# Reading the interface between a minibinder and a bacterial phosphoesterase

The target was a bacterial phosphoesterase, and the starting design was a helical minibinder of 94 residues. Every structure and every outcome described here was computed, and none was measured.

Target sequence: MLKLGILSDTHDNVPQVRKAVALFNREMVDLVLHAGDYVAPFSVKPLFELQCDFMGVWGNNDGDKMALHRISQGKIEQTFRQEEYDGKKILLGHYFETLDALVASQVYSLIVYGHTHEPEMRKQGQTLVLNPGECGAWLYGESTVAVVDLDSLEGEIVTLP

Starting binder sequence: SELTKEEKEEAEIILKEFKEKHPEVSEKQMEEVRERSYRYLRRMKANGGKDKKLQKQISKDMLRKLKKLLPGISQDSIFYLMHRLVVMLHELQQ

The predicted pose of the binder on its target:
Amino acid sequence: MLKLGILSDTHDNVPQVRKAVALFNREMVDLVLHAGDYVAPFSVKPLFELQCDFMGVWGNNDGDKMALHRISQGKIEQTFRQEEYDGKKILLGHYFETLDALVASQVYSLIVYGHTHEPEMRKQGQTLVLNPGECGAWLYGESTVAVVDLDSLEGEIVTLP
Amino acid sequence: SELTKEEKEEAEIILKEFKEKHPEVSEKQMEEVRERSYRYLRRMKANGGKDKKLQKQISKDMLRKLKKLLPGISQDSIFYLMHRLVVMLHELQQ
């Protein structure tokens, strides 16, 4: 029912953000989550080409938070976000020092994080743990995002060209 | 591949900014960071984006070494330094 587009660690790479947006629009996702590290506020503008809403959190390297908040029209505004859709709780953040404890709690249906630039998708109990990888692709060379069906908690890490 | 004079000059600017943002990093640590950064840039330049597995290995090796060298510096700050270096290399090759 609710299909999510998920990206992180875009690091100013506007072309890759645009490719992610094109994919998410083609997949007709219902909501996009960004787990942080946009870096330049201008790199947020392509997200407004999405056919759905988006929201985001700060990464540690997002130094101009006021500009990011303003250019996103308030959609990027917190270190962590907790959302709930149809009884399924989503935790969104850039980095969780106690990730293993959060997963073990089984409070969340979906935990989304970034920071490591390593894509990860694993289910532990009733919790899907997801890192979409580095959309910007500067360090590891592979640009990735994720698409998740929130009802089934199934999804895919998608490599962008 | 050897770095050009311009690449070295830009790398020094990036390293100076890193030291200024992280004054707790000693001059001895910064000298090692500088050595690792030049090696990282040379390896990334030689690969030229051709081998994605090697690119990832080069970056993971750099991350591991910088984390060990800079235990008081966050992984995000280390990634930021690495990103600045790689983006600079890319832009100067355009």

The binder lay across a group of target loops, mainly using its third and fourth helices. From helix 3, Gln55 and Ser59 hydrogen-bonded to the target backbone at Trp138 and Leu139, while Lys56 and Lys60 formed salt bridges with target Glu118. All of them also rested against target Tyr140. Helix 4 ran from the target's Asn60, Asn61 and His115, past Leu139, to Trp138.

Each design below made one mutation in the working design, meaning the best one up to that point, and was compared with it. Mutated positions always belong to the binder.

## Design 1: K52S

Lys52, on helix 3, only grazed target Tyr140 and Gly141. Shortening it to serine left predicted affinity about the same, and the mutation was not kept. Ser52 sat against Gly141, which suggests that the long, charged lysine had contributed little that a small residue could not replace.

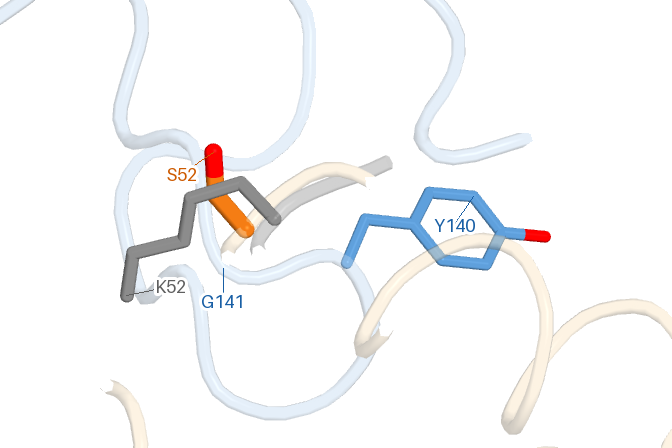
K52S beside target Tyr140 and Gly141, with the old side chain in gray, the new one in orange and target residues in blue. Each close-up shows one of several predicted models, with close polar atoms joined by dashes; the discussion ignores those that don't recur across predictions.

## Design 2: Q75H

On helix 4, Gln75 lay against target His115 and hydrogen-bonded to it. With histidine in its place, the design ranked about level, so glutamine stayed. His75 only brushed His115, and the contacts of binder Asp76 with His115 and binder Phe79 with target Thr116 loosened. Since these losses cost nothing evident, this edge of the interface appeared tolerant.

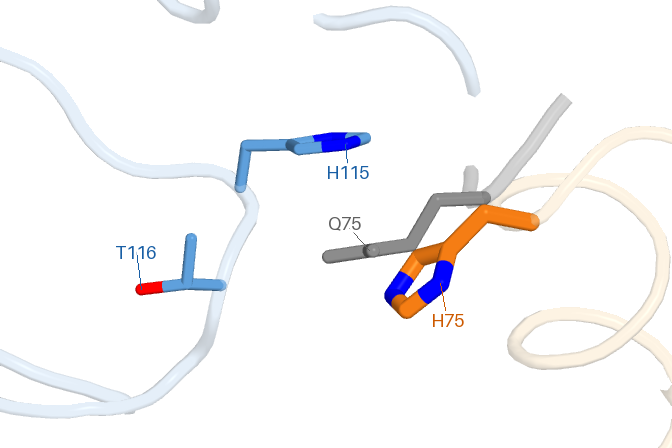
Q75H shown with target His115 and Thr116.

## Design 3: V87I

Val87, farther along helix 4, leaned on target Trp138. Changing it to isoleucine was predicted to stabilize the complex, and the mutation entered the working design. Ile87 had the same partner. Isoleucine retains valine's branch at the beta carbon and adds one carbon, so it probably covered the indole ring more fully from a similar orientation.

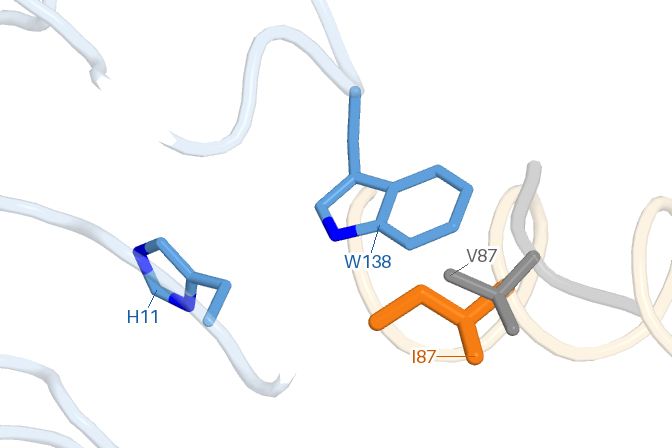
V87I shown with target His11 and Trp138.

## Design 4: E6R

Glu6, on helix 1, had no lasting contact with the target. Reversing its charge with arginine was computed to be roughly neutral and was not carried forward. Arg6 also stayed clear of the target. A backbone hydrogen bond between binder Asp76 and target Asn61, seen in the starting design, reappeared without any evident benefit.

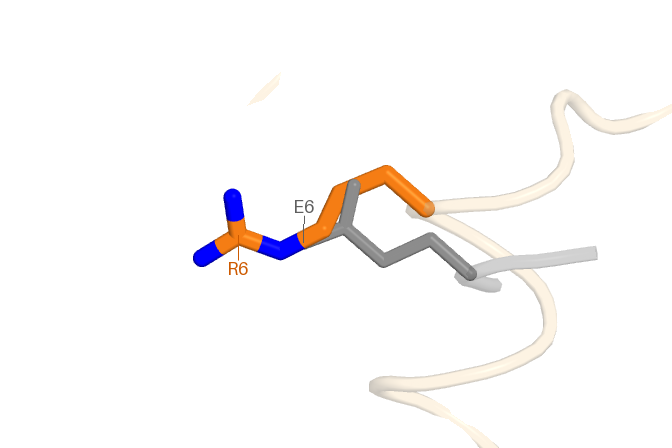
E6R, with no target residue near enough to be drawn.

## Design 5: I87L

Ile87 of the working design rested against target Trp138, and here it became its isomer, leucine. Predicted affinity was far lower, so isoleucine remained. The complex could not be modelled reliably, leaving no new contacts to interpret. Because valine and isoleucine were both accommodated, one plausible inference is that this position needs beta branching. Leucine has the same volume as isoleucine but branches one carbon farther out.

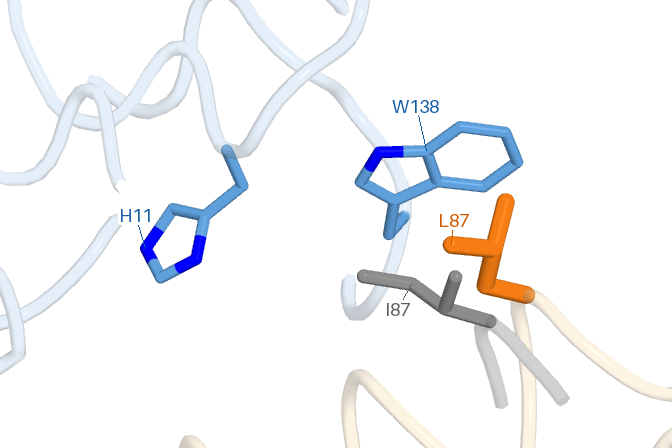
I87L shown with target His11 and Trp138.

## Design 6: Y40I

Tyr40 reached from helix 2 to make glancing contact with target Leu139. Substituting isoleucine was predicted to diminish binding, and tyrosine was retained. Ile40 lost touch with the target. Elsewhere, binder Val86 gained contact with Leu139, while binder Gln55 no longer lay against target Tyr140. The tyrosine may have helped position its neighbors, a role that its faint direct contact would not reveal.

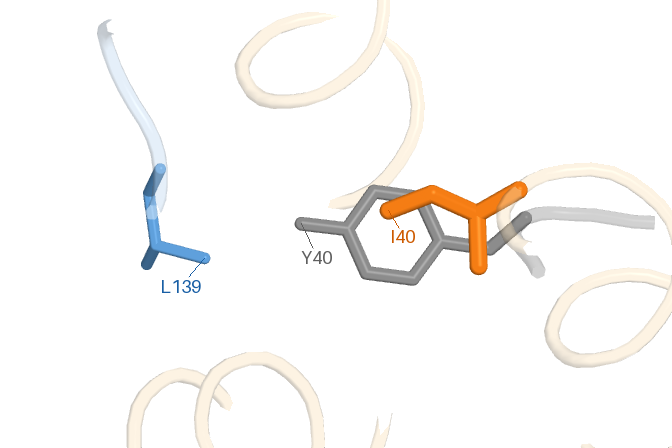
Y40I shown with target Leu139.

## Design 7: V86L

Val86 was another helix 4 residue in contact with target Trp138. Leucine here made no appreciable difference to predicted binding, and the working design kept valine. Leu86 touched target Leu139 as well as Trp138, so an added contact did not guarantee a gain. Position 86 evidently accepted a side chain that the adjacent position 87 did not.

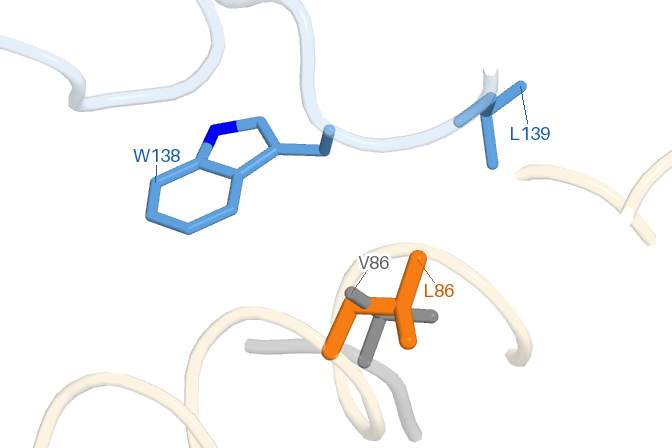
V86L shown with target Trp138 and Leu139.

## Design 8: Q55N

Gln55 hydrogen-bonded to the backbone of target Trp138 and lay along Tyr140 and Gly141. Trimming it to asparagine was computed to be strongly unfavorable, and the mutation was dropped. Asn55 lost the hydrogen bond and merely skimmed target Leu139, Tyr140 and Gly141. Both residues end in an amide, so the likely problem was reach: a side chain one methylene shorter could not deliver that group to the backbone.

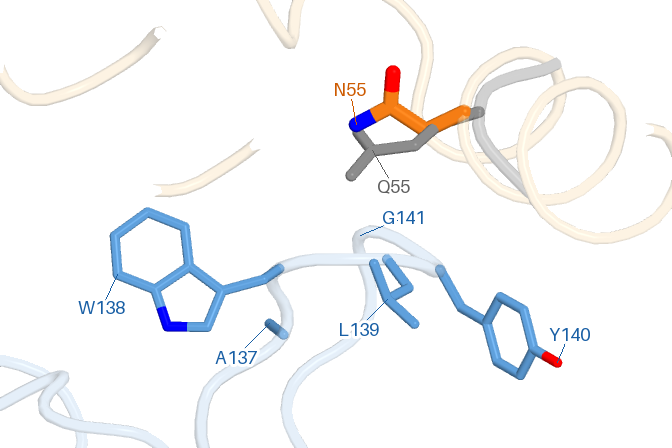
Q55N beside the target loop from Ala137 to Gly141.

## Design 9: H83N

His83, on helix 4, nestled among target His11, Trp138 and Leu139 and hydrogen-bonded to Glu134. The asparagine design ranked worse and was set aside. Asn83 still met His11 and Leu139, but lost both Trp138 and the bond to Glu134. The backbone hydrogen bond between binder Asp76 and target Asn61 returned without making up the difference. A small polar side chain probably filled this largely hydrophobic niche poorly.

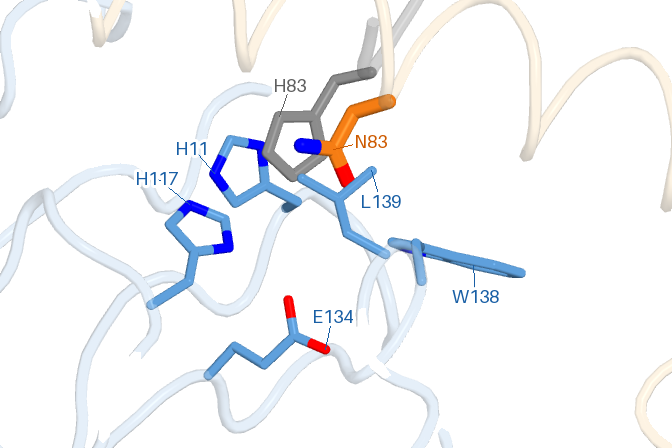
H83N among target His11, His117, Glu134, Trp138 and Leu139.

## Design 10: R39E

Arg39, on helix 2, made no persistent contact with the target. Predicted affinity was higher with glutamate in its place, and R39E joined V87I in the working design. Glu39 did not engage the target either, so the contacts do not explain the gain. An effect on the binder's own charge balance or helix arrangement is possible but speculative.

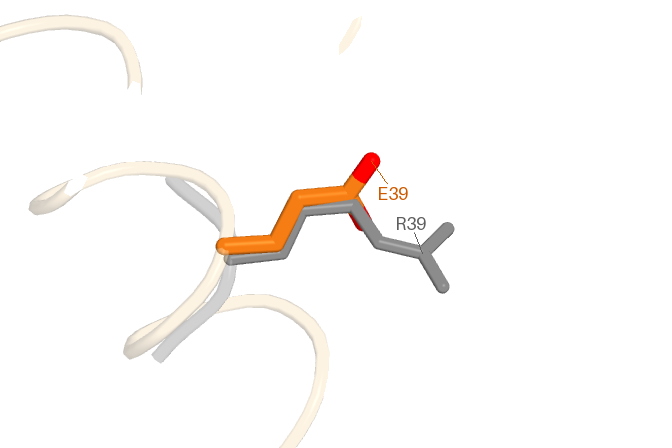
R39E, with no target residue close enough to appear.

## Design 11: H90I

His90, near the end of helix 4, lay against target Trp138. Replacing it with isoleucine was predicted to destabilize the complex severely, so histidine stayed. Ile90 still touched Trp138, and the contacts alone do not account for so large a loss. Perhaps a flat, polar ring suited this part of the indole better than a branched aliphatic group did.

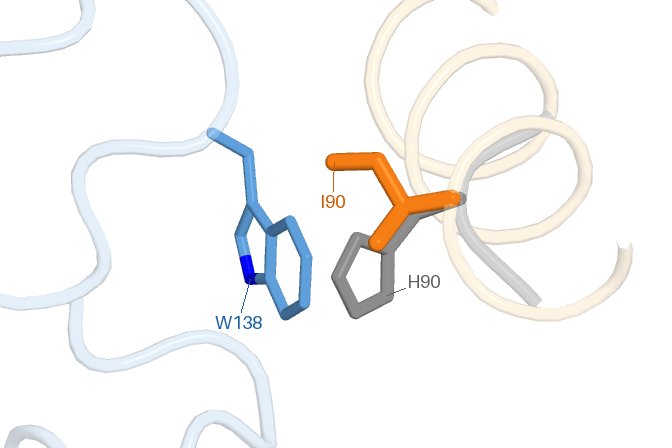
H90I shown with target Trp138.

## Design 12: H83I

His83, with its hydrogen bond to target Glu134 and its contacts with His11, Trp138 and Leu139, was next changed to isoleucine. This mutation was predicted to boost binding and was adopted. Ile83 gave up the hydrogen bond but kept the other partners. Asparagine had lost the same bond and also Trp138. Taken together, the variants suggest that nonpolar filling against the tryptophan mattered more than bonding to Glu134.

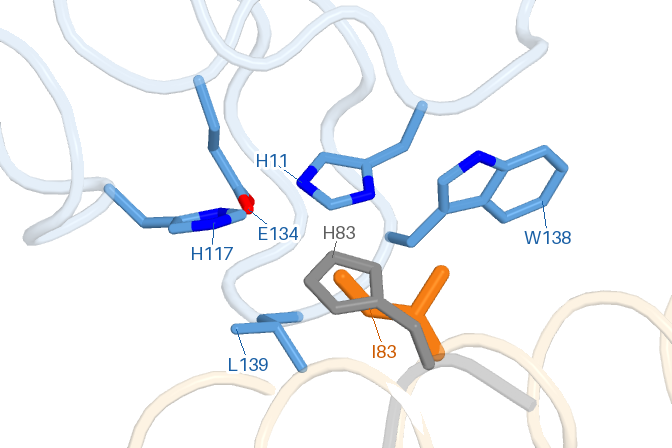
H83I among target His11, His117, Glu134, Trp138 and Leu139.

## Design 13: S59D

Ser59 hydrogen-bonded to the backbone of target Leu139 and fitted against Leu139 and Tyr140. With aspartate, the design ranked far worse, and serine was kept. No dependable arrangement of the complex emerged, so the explanation rests on chemistry. A serine hydroxyl can donate a hydrogen bond to a backbone carbonyl, whereas a carboxylate cannot. Aspartate would also bring extra bulk and a charge into a close-fitting spot.

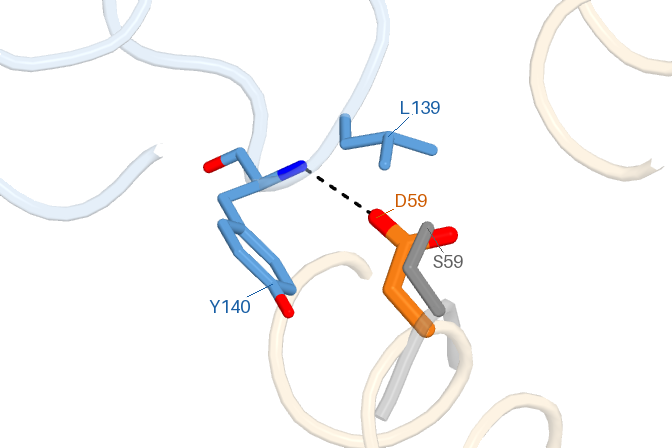
S59D shown with target Leu139 and Tyr140.

## Design 14: M44R

Met44, on helix 2, was in only light contact with target Trp138 and Leu139. The change to arginine was computed to be favorable and became part of the working design. Arg44 formed a hydrogen bond to the backbone of Trp138. Its long side chain ends in hydrogen-bond donors, which probably turned a marginal contact into a specific hold on the loop.

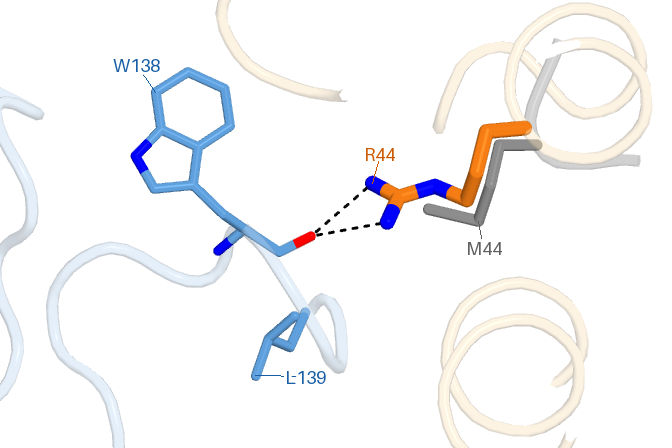
M44R shown with target Trp138 and Leu139.

## Design 15: F79L

Phe79, on helix 4, spanned target Thr116, His117 and Leu139. Leucine lowered predicted affinity and was not adopted. Leu79 kept only the contact with Leu139. The broad aromatic ring apparently bridged two target loops, a gap that the smaller side chain could not cover.

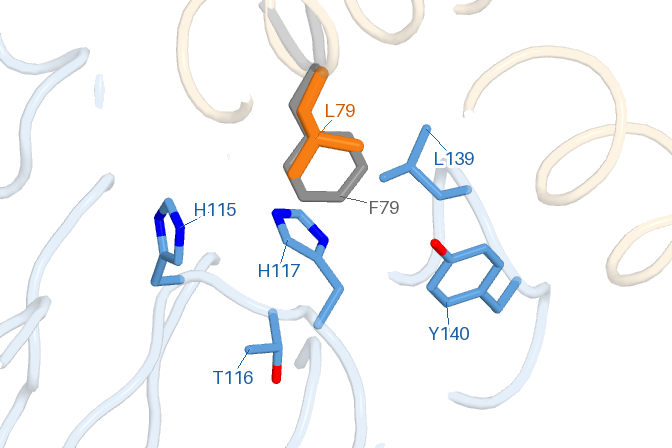
F79L among target His115, Thr116, His117, Leu139 and Tyr140.

## The resulting design

The best design overall was Design 14, which carried R39E+M44R+H83I+V87I. It ranked far better than the starting design, and its interface was predicted with confidence.

Final binder sequence: SELTKEEKEEAEIILKEFKEKHPEVSEKQMEEVRERSYEYLRRRKANGGKDKKLQKQISKDMLRKLKKLLPGISQDSIFYLMIRLVIMLHELQQ

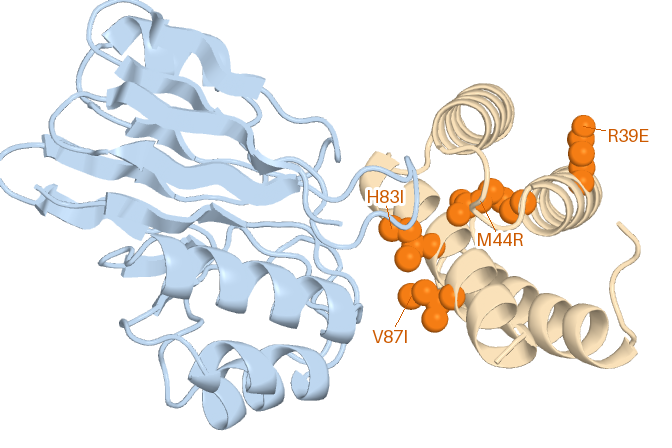
The whole final complex, with the target in pale blue, the binder in pale orange and side chains that differ from the start as orange spheres.

## What this target wants from a binder

The predictions favored a close grip on the target loop containing Trp138, Leu139 and Tyr140. Its backbone was held by binder Arg44, Gln55 and Ser59, which argues for long hydrogen-bonding side chains at 44 and 55 and a small hydroxyl at 59. Around the loop's side chains, the predictions favored isoleucine at binder positions 83 and 87, histidine at 90 and an aromatic ring at 79 that also reached target Thr116 and His117. Tyr40 and Glu39 were preferred too, for less clear reasons.

Binder Lys56 and Lys60 kept their salt bridges to target Glu118, and binder Asp76 kept its hydrogen bonds to target Asn60 and His115 despite the like charge of nearby target Asp37. These positions were never varied, so their importance remains untested. Binder positions 6, 52, 75 and 86 tolerated the one substitution tried at each.

The predictions most strongly disfavored a shorter amide at 55, aspartate at 59, leucine at 87 and isoleucine at 90. Asparagine at 83, leucine at 79 and isoleucine at 40 carried smaller penalties. Even around the same tryptophan, hydrophobicity alone was not enough, and the predictions favored matching each side chain's length and shape to its position.